Variants of a minibinder against a PqqD family protein

The target is a PqqD family protein from unclassified Zetaproteobacteria, possibly one domain of a longer chain. Its binding site poses a mixed chemical problem. One part is a strand surface where nonpolar residues (L18, I25, V27) lie among polar and acidic ones (S14, S15, E16, E23). Another is a strand, S34 to N38, whose backbone can pair with a strand from a partner, next to a helix that carries I81, Q84 and F85. A binder has to cover the greasy patches while also satisfying the charges and the exposed backbone. The structures described here are models, and every gain, loss or absence of change is a computed estimate, not a measurement.

Target sequence: MPLPEHPEKIANLSSEELEGLDEVIYVRPDTGASFSLNLTAAAVLDLCDGKRSRTDIAGIIAGGTGGGTDMTRVCDDVDTILKQFVDCGLIRAAD

Starting binder sequence: MVLSFEFEVEKKDGKLIFRITMEFEAEKDNTETRLAIARESVEKFKEEIKKLLENLDYSKKQDIMPYDIEKEEIGDKYIYILRAKAVYEEN

The two are predicted to dock like this:
């Protein structure tokens, strides 16, 4: 599946952070489907605003890790997460 | 309200595969109810996995875990069956 260049999470997702468990639960209101995301995946999803490019998202994620991180690795990780979001319907597919 | 839960573990190809099935009874079918069901399922699943991994060096490689939910309306109530799978690998 092709990834959107400017990923956008679907509208009206409901979420709950499980702070003691380091996970975030999302519920899709139209289907009721539920997902548990680790903190990195949740951060990526929060950055999927339809305006940021995949590279913009990766840059923000890499900056949050305190520098020295291989940008190529971060981009690959973000793309892997985005593919999972498309597959499970948390972001819209490419036009 | 939790009606039942089943927890299974399988060791295959150097991996530990955990599965949980949880059955819930609820008065409503709304987002608040689905969040509560998901929260309880995540908490129970991680609790049971933690018990089995307490002295083992395994970690989960999944970033996103789908919780498959089936719903049935019975009388004036809803029965939810929620299933999930987690794959852990030795570090």
């Amino acid at each position: 599946m092709p990834l959107p260049e400017h990923p956008e999470k679907i509208a009206n997702l409901s979420s709950e952070e499980l702070e003691g468990l380091d996970e975030v639960i999302y519920v899709r209101p139209d289907t009721g489907a539920s997902f548990s995301l680790n903190l990195t995946a949740a951060a990526v999803l929060d950055l999927c605003d339809g305006k940021r490019s995949r590279t913009d998202i990766a840059g923000i994620i890499a900056g949050g890790t305190g520098g020295g991180t291989d940008m190529t690795r971060v981009c690959d990780d973000v793309d892997t997460i985005l593919k999972q979001f498309v597959d499970c319907g948390l972001i819209r597919a490419a036009d | 309200m939790v009606l039942s839960f089943e927890f299974e573990v399988e060791k295959k190809d150097g991996k530990l595969i955990f599965r949980i099935t949880m059955e819930f009874e609820a008065e409503k079918d709304n987002t608040e109810t689905r969040l509560a069901i998901a929260r309880e399922s995540v908490e129970k699943f991680k609790e049971e996995i933690k018990k089995l991994l307490e002295n083992l060096d395994y970690s989960k490689k999944q970033d996103i875990m789908p919780y498959d939910i089936e719903k049935e309306e019975i009388g004036d109530k809803y029965i939810y069956i929620l299933r999930a799978k987690a794959v852990y690998e030795e570090n």

The starting binder, 91 residues long, meets the target with two elements. Along its helix 1, R34, L35, A38, R39, V42, E43 and K46 face the target's S14 to V27 region and G32. R39 forms a salt bridge with target E16, and K46 forms one with target E23. Further along the chain, binder residues D63 to Y67 run beside target strand residues S34 to N38, with backbone hydrogen bonds from D63, M65 and Y67. Each variant below is compared with the parent sequence, meaning the best design up to that point.

After the mutations A to E at position 38, Q to L at position 62 and M to L at position 65, the binder is predicted to hold on to the target far more loosely than the parent sequence does. In the parent, A38 rests against target I25, Q62 only grazes target N38, and M65 pairs through its backbone with target S36. The variant yields no reliable placement, so its new contacts cannot be read. One plausible factor is that E38 is larger than alanine and brings a charge up to nonpolar I25, but the three mutations are not separated. The parent sequence stays.

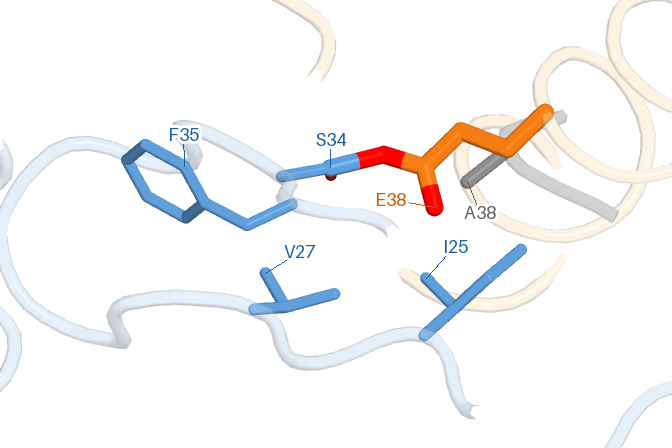
Close-up of A to E at position 38, with the old side chain in gray, the new one in orange and target residues I25, V27, S34 and F35 in blue. Each close-up shows one of several predicted models, with close polar atoms joined by dashes; the text counts only contacts that most of the models share.

In silico, I to V at position 64 should raise affinity for the target. I64 sits on strand 4 of the binder, against target F35, L37, Q84 and F85, and V64 keeps all four of these contacts. The model adds backbone hydrogen bonds to target Q84 from V64 and from its neighbor D63. Perhaps the smaller side chain lets the strand settle closer to the target's helix. This variant becomes the parent sequence.

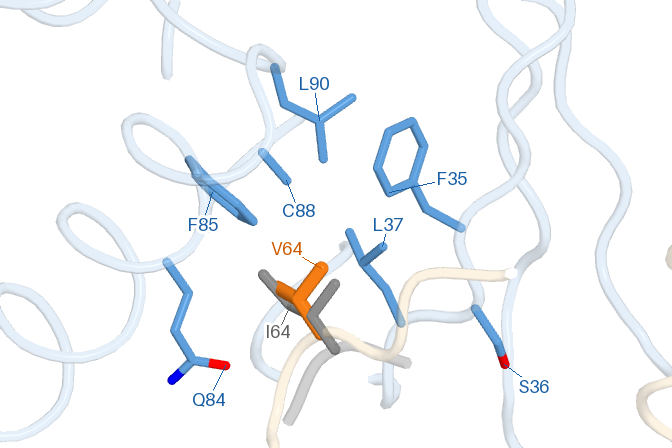
Close-up of I to V at position 64, with target residues F35, L37, Q84 and F85 among those drawn.

The variant with L to K at position 35 keeps its predicted affinity, ranking about level with the parent sequence. L35, on helix 1, packs against target S15 and V27. K35 still lies along V27, moves onto S14 and forms a hydrogen bond with it. A likely reading is that the long lysine chain covers the nonpolar surface while its charged end suits the polar serine, so little is lost or gained. The parent sequence is unchanged.

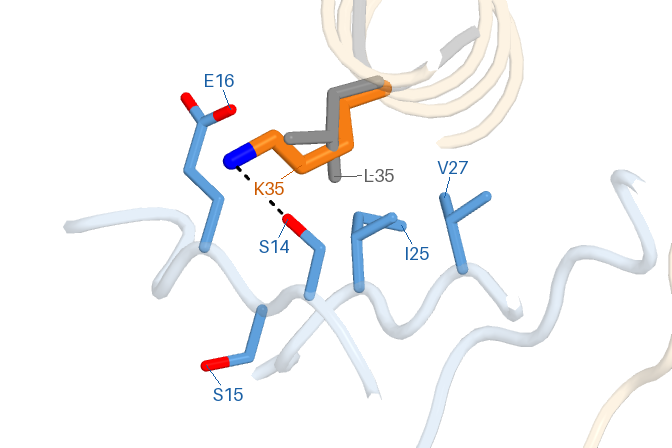
Close-up of L to K at position 35, with target residues S14, S15, E16, I25 and V27.

Probably, the mutations A to V at position 38, R to H at position 39 and I to T at position 69 leave the binder binding the target much less tightly. In the parent, A38 touches target I25, R39 bridges to target E16 and lies on L18, and I69 on strand 5 packs against target G32. The model offers no trustworthy pose for the variant. Valine is nonpolar, as I25 is, so polarity cannot be the objection at position 38; its extra bulk might be. Any of the three mutations could be responsible, and the parent sequence is kept.

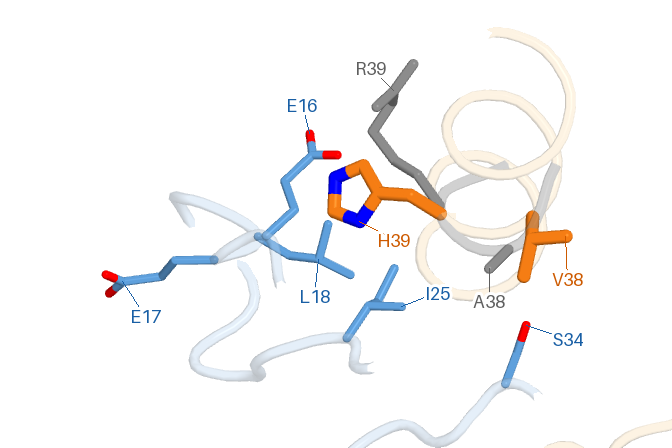
Close-up of R to H at position 39 and A to V at position 38, laid onto the earlier design's pose, with target residues E16, L18 and I25 among those drawn.

The mutations R to F at position 34, L to N at position 35 and E to V at position 43 were evaluated together for their effect on binding to the target, and the computed call is strongly unfavorable. All three positions are on helix 1: R34 lies on target V27 and G32, L35 on S15 and V27, and E43 on L21. Where the variant would sit is left unresolved. F34 gives up the positive charge of arginine and N35 is a short polar side chain facing V27, but the model does not show which change matters. The parent sequence carries on.

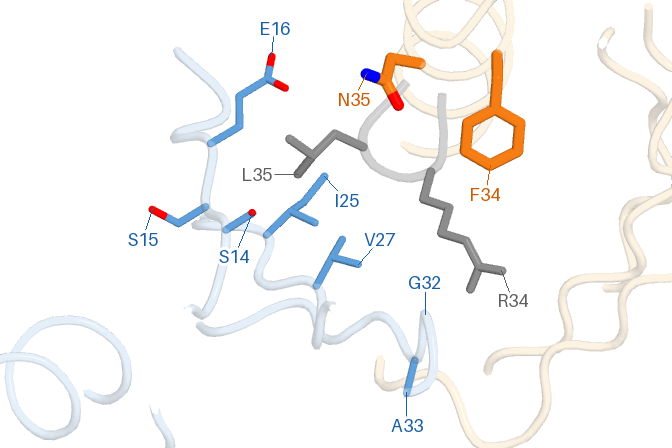
Close-up of R to F at position 34 and L to N at position 35, laid onto the earlier design's pose, with target residues S14, S15, V27 and G32 among those drawn.

After L to Y at position 35, R to K at position 39 and Y to D at position 67, the binder is expected to hold on to the target far more loosely than the parent sequence does. L35 covers target S15 and V27, R39 pairs with E16, and Y67 both packs on S34 and bonds to it backbone to backbone. No dependable arrangement emerges for the variant. K39 keeps the positive charge that E16 calls for, so loss of charge there cannot be the explanation; the new negative charge at position 67 is one candidate among the three. The parent sequence remains in place.

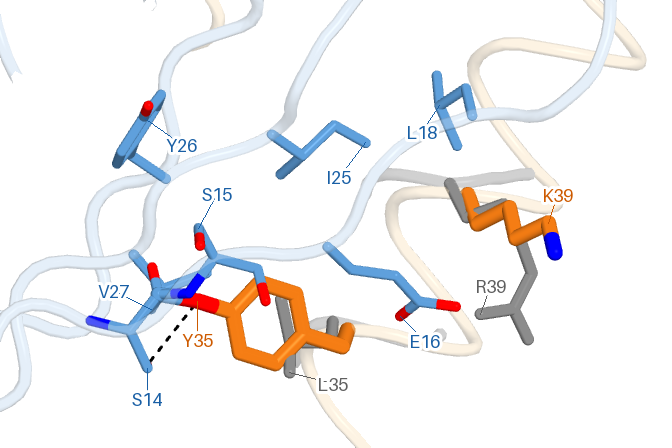
Close-up of L to Y at position 35 and R to K at position 39, with target residues S15, E16, L18 and V27 among those drawn.

In silico, R to Q at position 39, D to R at position 63 and Y to E at position 67 should lower affinity for the target by a large margin. D63 is heavily engaged in the parent: it hydrogen-bonds with target N38 and Q84 through its side chain, bonds to both through its backbone, and packs on I81 and Q84. The variant has no pose firm enough to show what replaces this. Arginine is much longer than aspartate and opposite in charge, which may not fit the same pocket of contacts, though Q39 and E67 could contribute too. The parent sequence does not change.

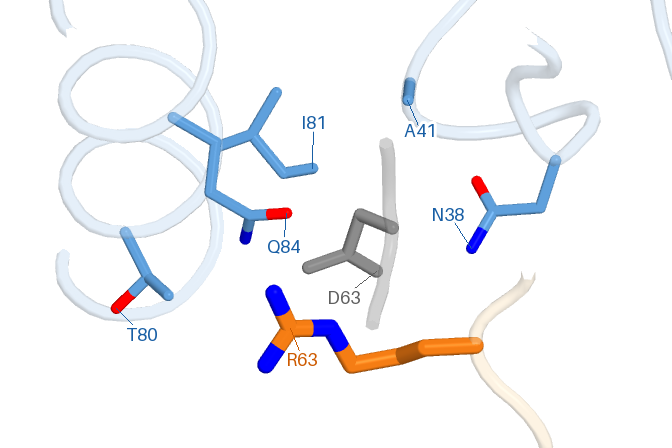
Close-up of D to R at position 63, laid onto the earlier design's pose, with target residues N38, A41, T80, I81 and Q84.

The variant with R to M at position 34, A to I at position 38 and R to M at position 39 loses a large amount of predicted affinity. It removes two positive charges from helix 1 and enlarges the side chain next to target I25. In the parent, R39 forms the salt bridge with target E16, and uncharged methionine cannot. That may explain part of the drop, but the modelled complex is too uncertain to show it, and the mutations arrive together. The parent sequence is retained.

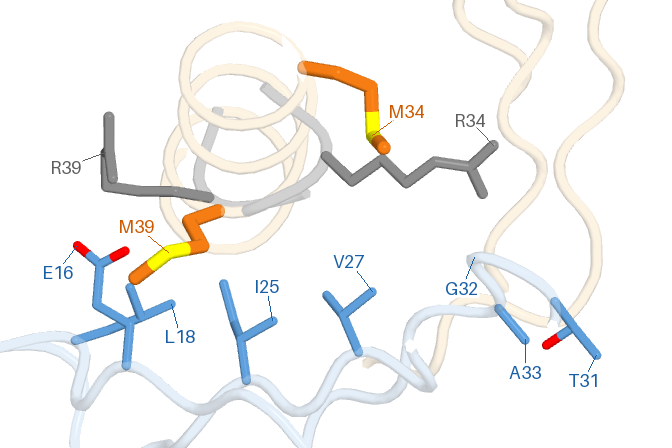
Close-up of R to M at positions 39 and 34, laid onto the earlier design's pose, with target residues E16, L18, V27 and G32 among those drawn.

Probably, A to Q at position 38, Q to M at position 62 and Y to E at position 67 leave the binder binding the target much less tightly. A38 sits on target I25, Q62 makes only marginal contact with N38 and Q84, and Y67 lies against S34. The prediction does not commit to a position for the variant. Glutamine is bulkier and more polar than the alanine it replaces beside I25, which could disturb the helix's approach; the acidic residue at position 67 is an equally open possibility. The next comparison uses the same parent sequence.

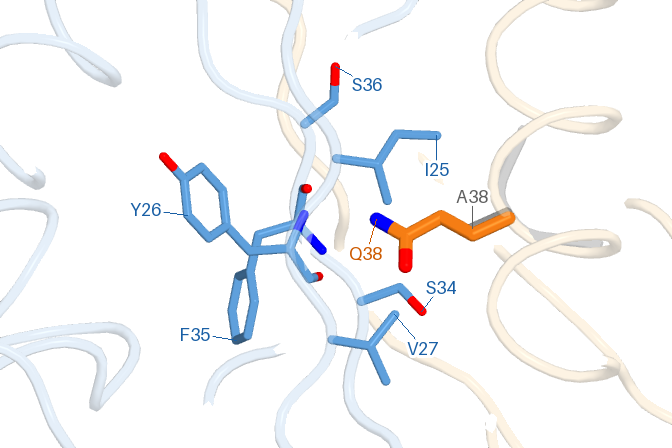
Close-up of A to Q at position 38, laid onto the earlier design's pose, with target residues I25, V27, S34 and F35 among those drawn.

The mutations L to V at position 35, K to R at position 46 and K to R at position 60 were evaluated for their effect on binding to the target, and the predicted call is unfavorable. This time the contacts can be read. V35 stays on target V27 but exchanges S15 for E16. R46 keeps its salt bridge with E23, yet loses the side-chain hydrogen bond to the backbone of L21. R60 holds its own salt bridge with E23. Nearby, R34 leaves V27 and bonds to the backbone of P29. The lost bond at L21 may weigh on the result, but no single mutation can be blamed. The parent sequence stands.

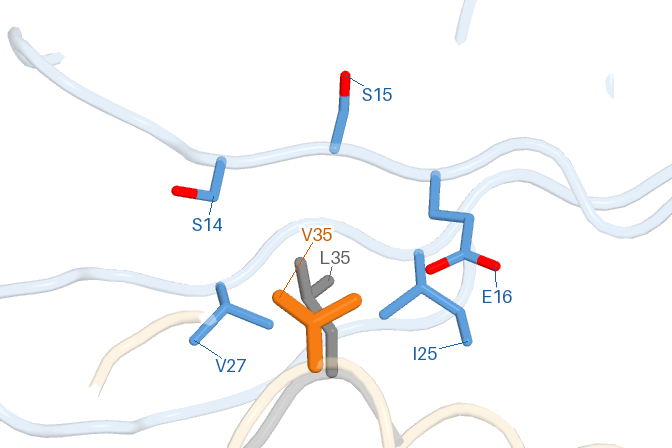
Close-up of L to V at position 35, with target residues S14, S15, E16, I25 and V27.

After D to V at position 63, the binder is predicted to hold on to the target far more loosely than the parent sequence does. The mutation stands alone, so the effect belongs to this position. V63 keeps the backbone bonds to target N38 and Q84 and packs on N38 and A41. What disappears is the side-chain hydrogen bonding with N38 and Q84, along with the contact with I81. The likely reason is that valine, being nonpolar, cannot replace those bonds. The parent sequence is not replaced.

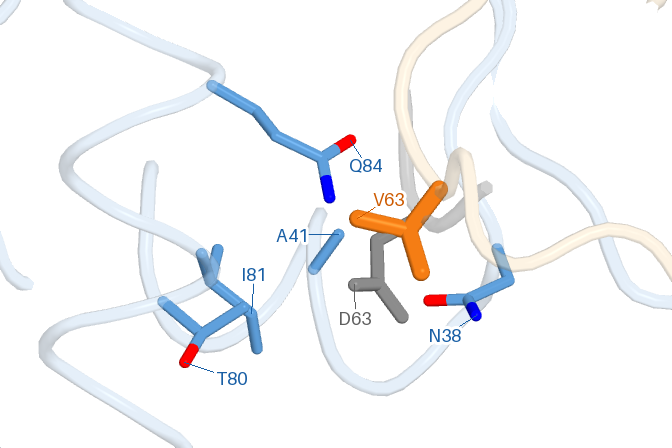
Close-up of D to V at position 63, with target residues N38, A41, T80, I81 and Q84.

In silico, Y to I at position 67 should raise affinity for the target. Position 67 lies in the loop after strand 4. I67 preserves the backbone bonding with target S34 and the packing on it, and also reaches F35. Elsewhere, T31 now touches target V27 and M65 packs on S36. A compact nonpolar side chain probably suits the neighborhood of F35. This variant becomes the parent sequence.

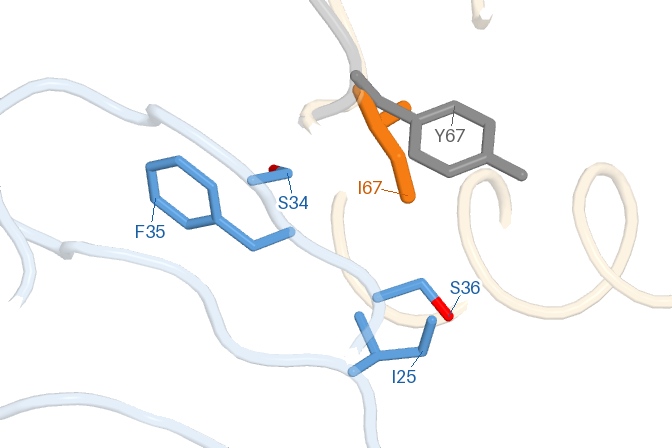
Close-up of Y to I at position 67, with target residues I25, S34, F35 and S36.

The variant with Q to S at position 62 keeps its predicted affinity, about equal to that of the parent sequence. Both the old and the new side chain only skim target N38 and Q84, and the one other change is that D63 no longer packs on Q84. A residue with so little contact probably has little to lose when shortened. The parent sequence is left as it is.

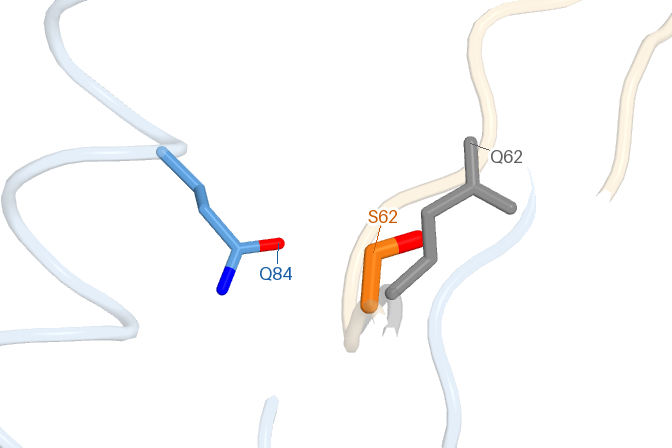
Close-up of Q to S at position 62, with target residue Q84.

Probably, K to Q at position 15, L to K at position 35 and E to V at position 43 leave the binder binding the target more tightly. Position 15, on strand 2, has no lasting contact with the target before or after. K35 gives up L35's contact with I25 but stays on S15 and V27, adds S14, and hydrogen-bonds through its side chain with S14 and with the backbone of S15. V43 remains against L21, where a nonpolar side chain is a natural match. The gain belongs to the set, since L to K at position 35 was neutral alone in an earlier parent. This variant becomes the parent sequence.

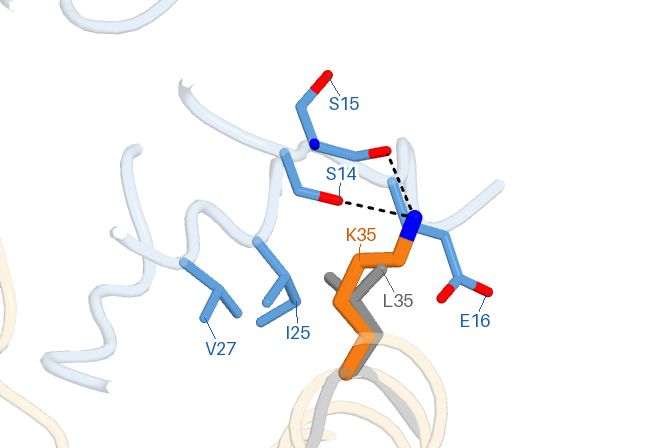
Close-up of L to K at position 35, with target residues S14, S15, E16, I25 and V27.

The mutations D to G at position 13, E to R at position 73 and K to N at position 77 were evaluated for their effect on binding to the target, and the computed call is neutral. None of these residues, old or new, keeps a contact with the target; the only shift is that K35 also leans on target E16. Distance from the interface probably accounts for the flat result. The parent sequence holds.

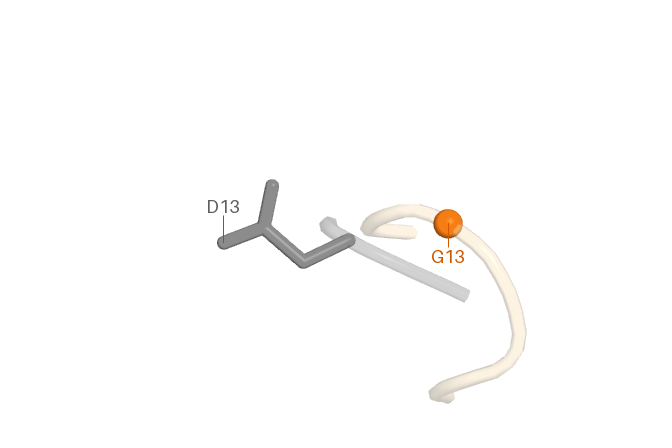
Close-up of D to G at position 13, the old binder laid onto the new pose, with no target residue near enough to be drawn.

After N to T at position 30, the binder is predicted to hold on to the target about as tightly as the parent sequence does. The loop residue at position 30 has no steady contact with the target in either form, which fits the lack of effect. The parent sequence is again unchanged.

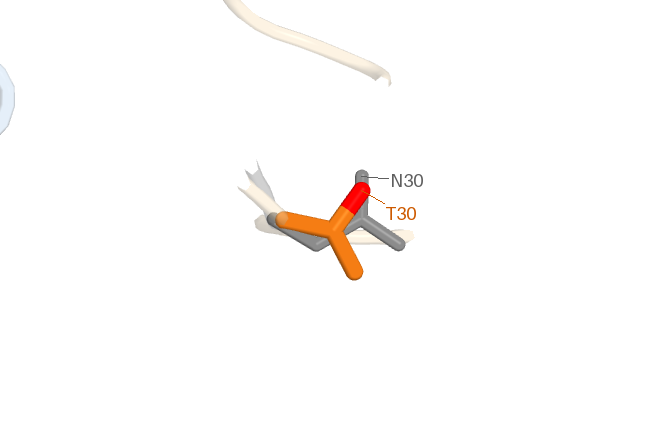
Close-up of N to T at position 30, with no target residue near enough to be drawn.

In silico, R to K at position 34, R to A at position 39 and M to E at position 65 should lower affinity for the target by a large margin. R34 packs on target V27 and G32 and bonds to the backbone of G32, whereas K34 merely brushes G32. A39 loses the salt bridge with E16, as an uncharged residue must. E65 keeps its backbone pairing with S36 but no longer packs on it. A38 also comes away from I25, and D63 from Q84, while K35 gains contact with E16. The losses are spread over both binding elements, so their shares cannot be separated. The parent sequence is kept.

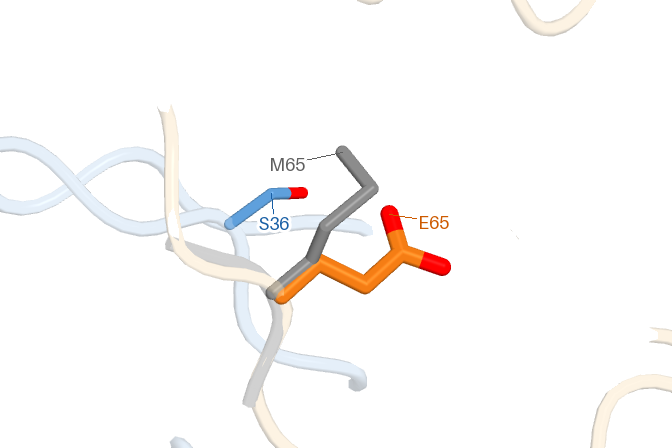
Close-up of M to E at position 65, with target residue S36.

The best design overall is therefore the variant that adds Q15, K35 and V43 to the earlier V64 and I67. It is predicted to bind far more strongly than the starting binder, and its modelled interface is confident.

Final binder sequence: MVLSFEFEVEKKDGQLIFRITMEFEAEKDNTETRKAIARESVVKFKEEIKKLLENLDYSKKQDVMPIDIEKEEIGDKYIYILRAKAVYEEN

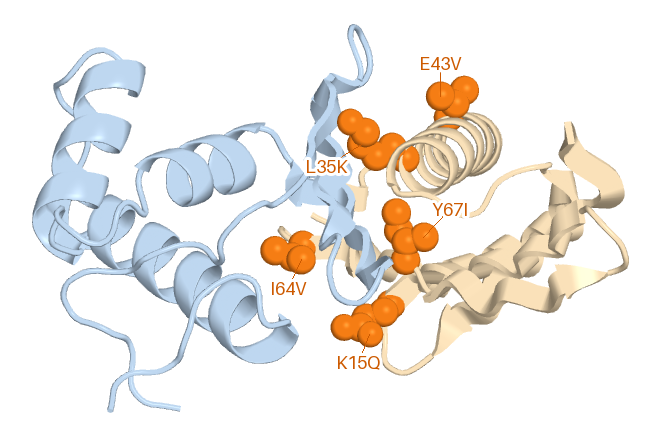
The whole final complex, with the target in pale blue, the binder in pale orange and the side chains that differ from the start as orange spheres.

For this target, the predictions favor a binder that keeps a polar anchor and surrounds it with compact nonpolar contacts. The clearest requirement is D63, whose acidic side chain serves target N38 and Q84; valine alone there is costly. Beside it, position 64 favors valine over isoleucine against F35, L37 and F85, and position 67 favors isoleucine over tyrosine near S34 and F35. Acidic residues at position 67 appear only in sets that fail, so avoiding them is sensible but unproven.

On the helix, K35 suits the serines at S14 and S15 while still covering V27; it is neutral alone and part of a favorable set. V43 against L21 belongs to that same set, though it also occurs in a failing one. Retaining R34 near G32, A38 against I25, and R39 opposite E16 is the cautious choice, because every set that alters them does much worse, even when position 39 stays positive or position 38 stays nonpolar. None of those mutations is tested alone. K46, which reaches both L21 and E23, and M65, beside S36, deserve the same provisional care. Positions with little or no target contact, such as 13, 30, 62, 73 and 77, tolerate the polar or small substitutions seen in the neutral variants, and offer little room for improvement in these models.